Mutating a nanobody against RecX

The target is the regulatory protein RecX from Pasteurellaceae, possibly a single domain of it: MGFLDGLGKLAGAAMNEIKEAGERSKVYKQEMLDKSDYELARIFKRDNSLSPIRAGAALQELKSRGYNQDEIKEMVRNA

The starting nanobody, numbered sequentially like the target, is: QVQLQESGGGLVQAGGSLRLSCAASGSTFIISYMGWYRQAPGKLRELVAAIRSNGRINYADSVKGRFTISRDNAKNTVYLQMNSLKAEDTAVYYCNAHDGWSPDGNPYWGQGTQVTVSS

Predicted starting complex, target first:
């Protein structure tokens, strides 16, 4: 097993991780459509370090609802 | 209980126009958020346009300049004027609303109205 073979395996593993993260993001984005503004802010506050993809989906939904960054910051502080 | 009733969907030729309406009933006050999402077969539901009671509007990039959202607060009714329709606008359009900040303020959804754009 040469150096180039090891690089191929590392690139393949990284691509699988990117693909799986993309699939989780899609599932989370659909989940967020049914959440209240409060629960979205709560999810972002709780999950930011433990589940960044889920927290990111909550943030994206708040942006899609027309809140700007300052409004979202305040919502998260109050959640 | 808030109930949402969509109307105005149908079959329209490319380049044509449709006006969607969504009336909310069962609320004694102005609903803070009303909007439209759409879902094409095999795709995820996505934002089209939203309008809040404070007048702030948000559009998906794919519809900017072609679609206009407005609301009549006295009727708790939201409208979507859809101009210059394209085949990719074909979807079920869902009205969406919720009553501001609370744990119980989950979004309400209509049953959806089909918009089909033919060439």

All structures and outcomes here are computed predictions, not experimental measurements.

In round 1, R52F, W101N and N106S together are predicted to disfavor binding. In the starting binder, Arg52 in CDR2 rests against target Tyr67 and forms a salt bridge with target Glu71, while Trp101 in CDR3 covers a target patch including Tyr38 and Met75. Losing the charge pair and the large ring may be costly, but the variant has no reliable pose to confirm this.

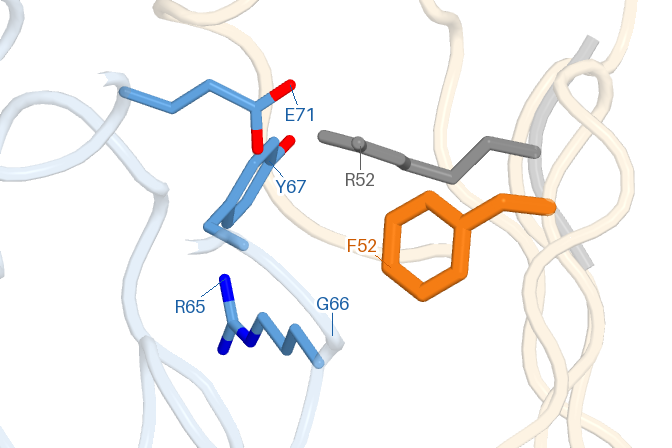
R52F beside target Tyr67 and Glu71, with the old side chain gray, the new one orange and target residues blue. Throughout, dashed lines are the polar contacts of just the one model drawn; the discussion ignores those that don't recur across predictions.

Under P107L in round 2, predicted binding is essentially unaffected. Binder Pro107 in CDR3 lies against target Asp34 and Lys35. Leucine is also nonpolar, though where it settles is uncertain. The starting design remains the running best.

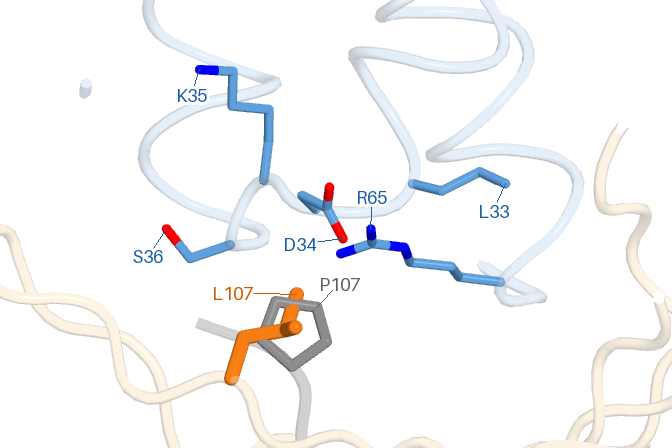
P107L near target Asp34 and Lys35.

For R52Y, N58G and P103L in round 3, the prediction is worse binding. Besides the salt bridge, these remove the binder's Asn58, which hydrogen-bonds to the backbone of target Ser64, and its Pro103, which sits on target Tyr38. The new pose is unresolved, and no single mutation can be blamed.

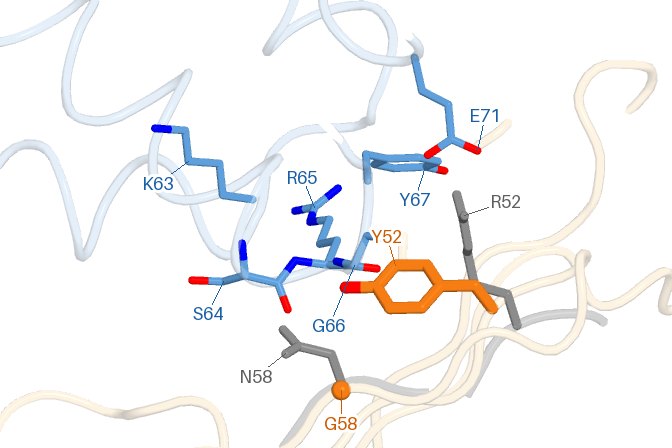
R52Y and N58G laid onto the earlier design's pose, near target Ser64, Tyr67 and Glu71.

In round 4, H98F and N106V within CDR3 have a roughly neutral influence on predicted binding. Binder His98 only grazes target Asp37, Arg65 and Tyr67, and binder Asn106 is similarly peripheral. There may be little to lose here, although the variant cannot be placed with confidence.

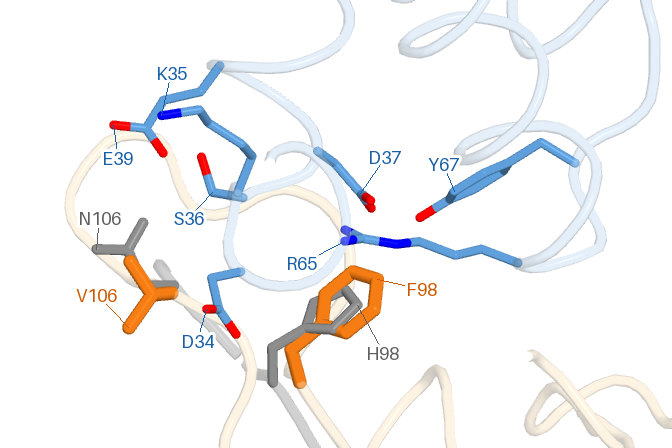
H98F and N106V near target Ser36, Asp37 and Tyr67.

Under R52V in round 5, modelled binding is about the same. Valine gives up the salt bridge but fits against target Gly66 and Tyr67. Binder Asn54 gains a hydrogen bond to target Glu71, and binder Ala50 and His98 engage target Arg65. These gains may offset the loss, and the starting design stays.

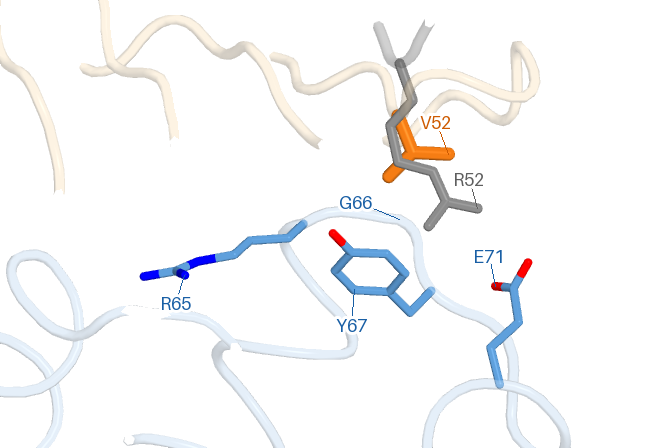
R52V near target Gly66, Tyr67 and Glu71.

For S102G, N106Q and P107L in round 6, the prediction is better binding. The new CDR3 residues touch the target lightly at most, so their own contacts do not explain it. Elsewhere, binder His98 meets target Ser36 and hydrogen-bonds to the backbone of target Asp37, and binder Ala50 reaches target Arg65, while binder Trp101 leaves target Ala41. The loop may be settling differently. All three mutations enter the running best.

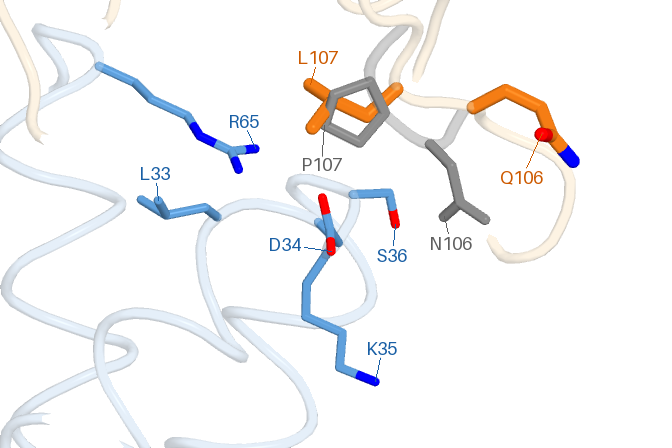
P107L and N106Q near target Asp34, Lys35 and Ser36.

In round 7, R52V on this new background strongly favors predicted binding and is carried forward. Valine again trades the salt bridge for a seat on target Gly66 and Tyr67. Hydrogen bonds appear from binder Ser32 to target Tyr67, binder Asn54 to target Glu71, and binder Arg56 to the backbone of target Gly66. A compact side chain plausibly lets its neighbors approach. Since this mutation is neutral in round 5, its benefit appears to depend on the altered CDR3.

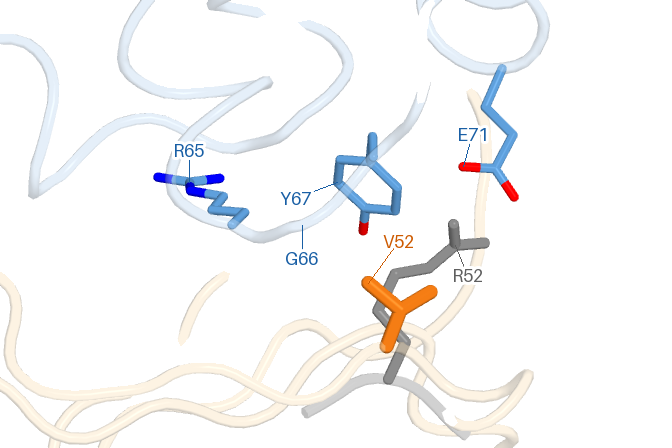
R52V with target Arg65, Gly66, Tyr67 and Glu71.

Under R56I, G105V and L107I in round 8, predicted binding is far worse. Isoleucine cannot reproduce the bonds from the binder's Arg56 side chain, notably its salt bridge with target Glu71. Binder Leu107, which by now rests on target Asp34, Lys35 and Arg65, also changes shape. With no dependable pose, either remains a possible cause.

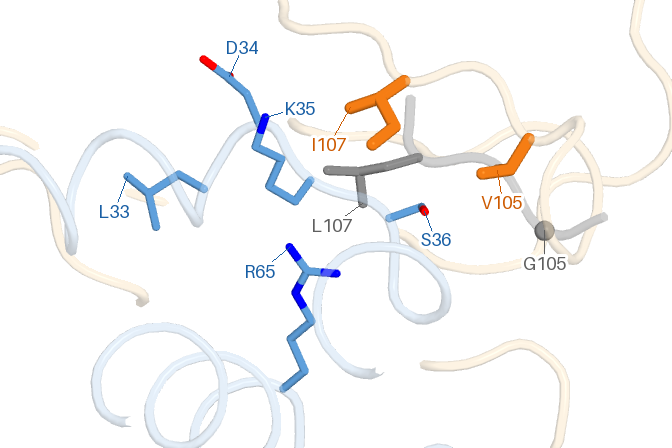
L107I and G105V near target Asp34, Lys35 and Ser36.

For G102S, G105V and L107W in round 9, the prediction is much worse binding. The two binder glycines only brush target Tyr38 and Ser36, but glycine permits backbone turns that other residues resist. A stiffer loop or an oversized tryptophan could be responsible, though no trustworthy structure shows it.

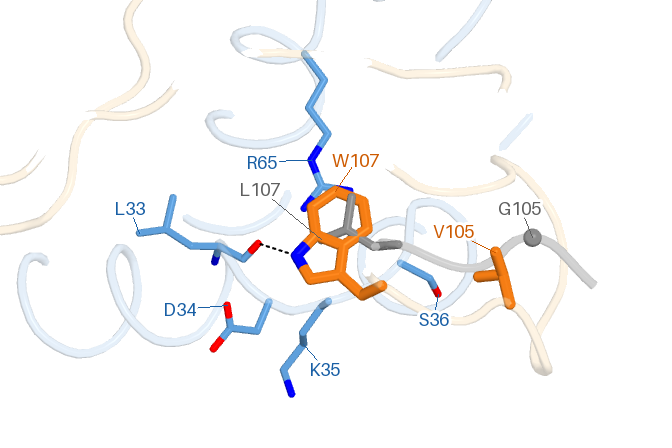
L107W and G105V near target Lys35, Ser36 and Arg65.

In round 10, V52D within CDR2 strongly disfavors predicted binding. It replaces a nonpolar contact on target Gly66 and Tyr67 with a negative charge. The pose is uncertain, but aspartate is costly to bury and may repel nearby target Glu71.

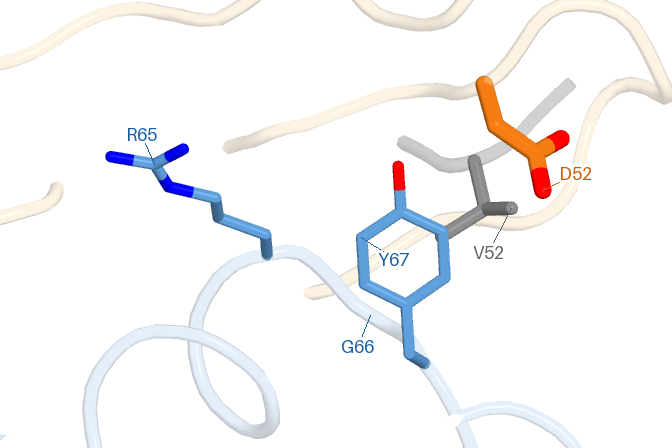
V52D near target Gly66 and Tyr67.

Under N54L, R56Q and L107Y in round 11, modelled binding is far worse. Target Glu71 loses its hydrogen-bond partner, binder Asn54, and its charged partner, binder Arg56. That is a plausible cause, but the complex is poorly defined and the bulkier tyrosine may contribute.

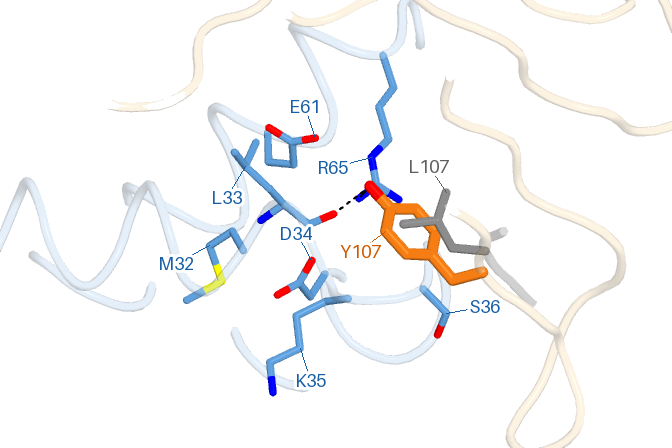
L107Y near target Asp34, Lys35 and Arg65.

For N54D in round 12, the prediction is worse binding. Aspartate has nearly the shape of asparagine, but it turns a hydrogen-bond donor into a like charge beside target Glu71, so repulsion is the likely cause. Binder Arg56 also loses its hold on target Gly66 and Asn68.

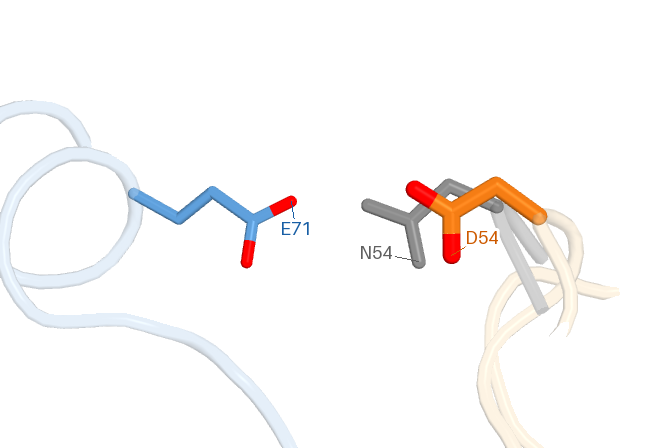
N54D beside target Glu71.

In round 13, Y33F, G102L and L107Y are predicted to disfavor binding strongly. Binder Tyr33 in CDR1, which leans on target Arg65, loses its hydroxyl, while CDR3 gains bulk. No clear pose emerges. Every variant with an aromatic residue at binder position 107 has fared badly, but always alongside other mutations.

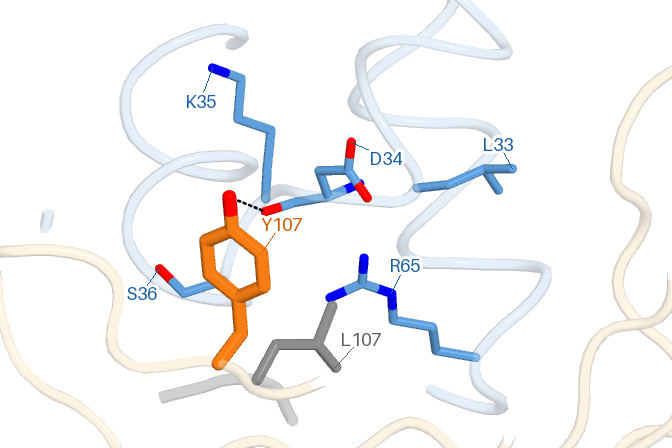
L107Y near target Leu33, Asp34 and Lys35.

Under Y33Q and H98T in round 14, predicted binding is better, and both join the running best. Binder Gln33 keeps the contact with target Arg65 and adds target Tyr67. Binder Thr98 hydrogen-bonds to target Asp37 and Tyr67, where histidine engages Ser36 and Asp37. Binder Trp101 gains target Asp37, Tyr67 and Glu71, although binder Ser32 loses its bond to target Tyr67 and binder Leu107 leaves target Arg65. Slimmer polar side chains may suit this spot better than rings, but the credit belongs to the pair.

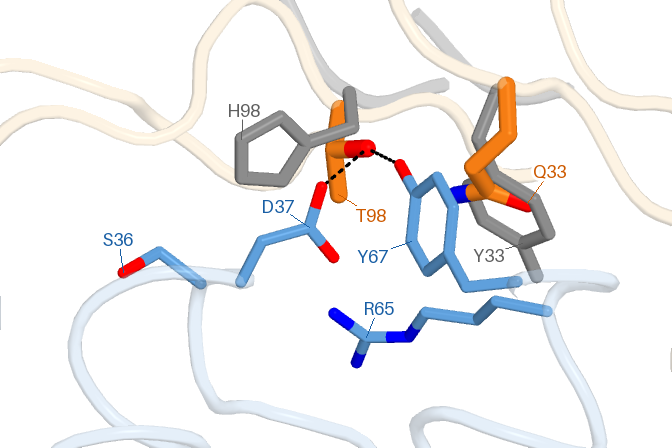
H98T and Y33Q near target Asp37, Arg65 and Tyr67.

For V52R, N58T and W101F in round 15, the prediction is far worse binding. Binder Arg52 regains its salt bridge to target Glu71, but binder Asn54 loses its bond there. Threonine lacks asparagine's bond to the backbone of target Ser64, and phenylalanine shifts from target Tyr67, Glu71 and Glu74 toward Tyr38, Ala41 and Asn78. The restored salt bridge apparently cannot make up for these changes.

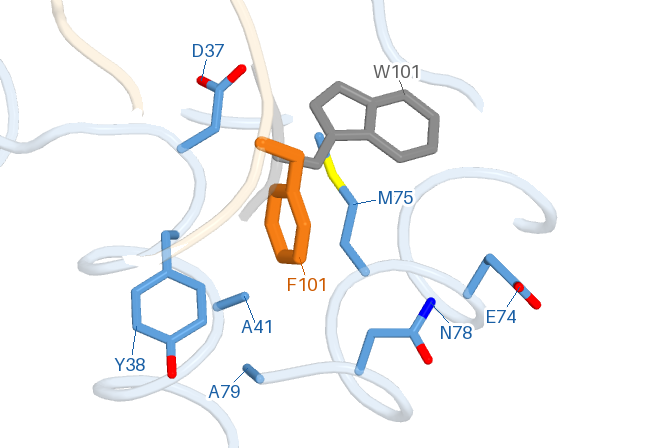
W101F near target Asp37, Tyr38 and Met75.

In round 16, A50I within CDR2 disfavors predicted binding. Isoleucine still touches target Arg65, but in the binder's framework Leu47 loses target Ser64 and Trp109 loses its hydrogen bond to the backbone of target Leu33. The added bulk may wedge the surfaces apart.

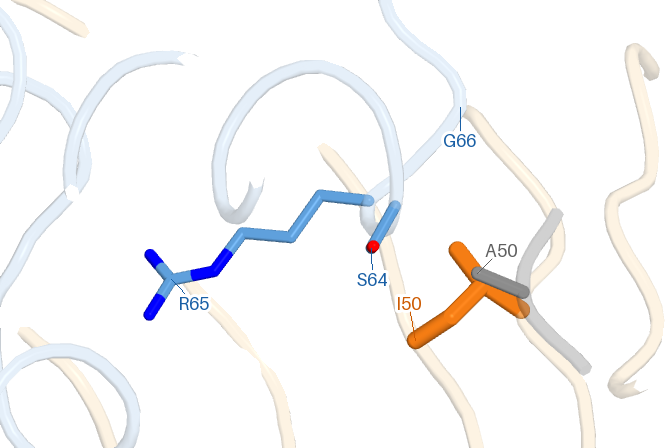
A50I near target Ser64, Arg65 and Gly66.

The overall best is the design from round 14, carrying Y33Q, R52V, H98T, S102G, N106Q and P107L. It is predicted to bind far better than the start, with a confidently modelled interface.

Its sequence is: QVQLQESGGGLVQAGGSLRLSCAASGSTFIISQMGWYRQAPGKLRELVAAIVSNGRINYADSVKGRFTISRDNAKNTVYLQMNSLKAEDTAVYYCNATDGWGPDGQLYWGQGTQVTVSS

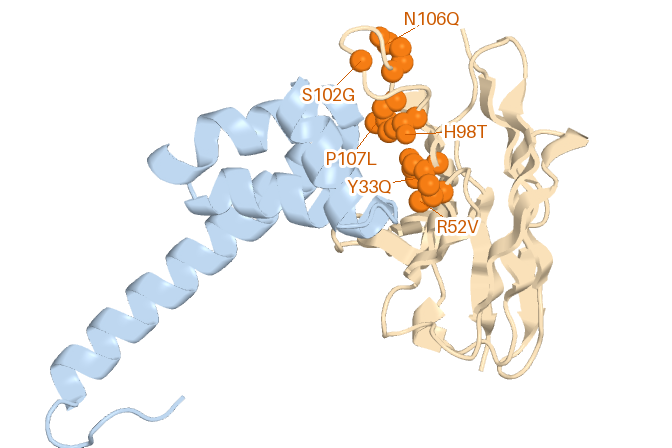
The final complex, with the target pale blue, the binder pale orange and side chains that differ from the start as orange spheres.

Against this target, the predictions favor a binder with compact nonpolar residues, Ala50 and Val52, facing target Arg65 to Tyr67. Beside them, they favor a hydrogen-bond donor at binder position 54 and probably a positive charge at 56 to meet target Glu71. They also favor the polar binder pair Gln33 and Thr98 around target Tyr67 and Asp37, and the CDR3 combination of Gly102, Gln106 and Leu107.

The binder's Trp101 supplies a broad aromatic contact and its Asn58 a bond to the target backbone, though neither is tested alone. Its framework residues Tyr37, Leu44, Arg45, Leu47 and Trp109 also carry the interface and are never varied. The predictions argue against negative charge at binder positions 52 and 54, against bulk at 50 and, less certainly, against replacing the CDR3 glycines at 102 and 105 or putting an aromatic ring at 107.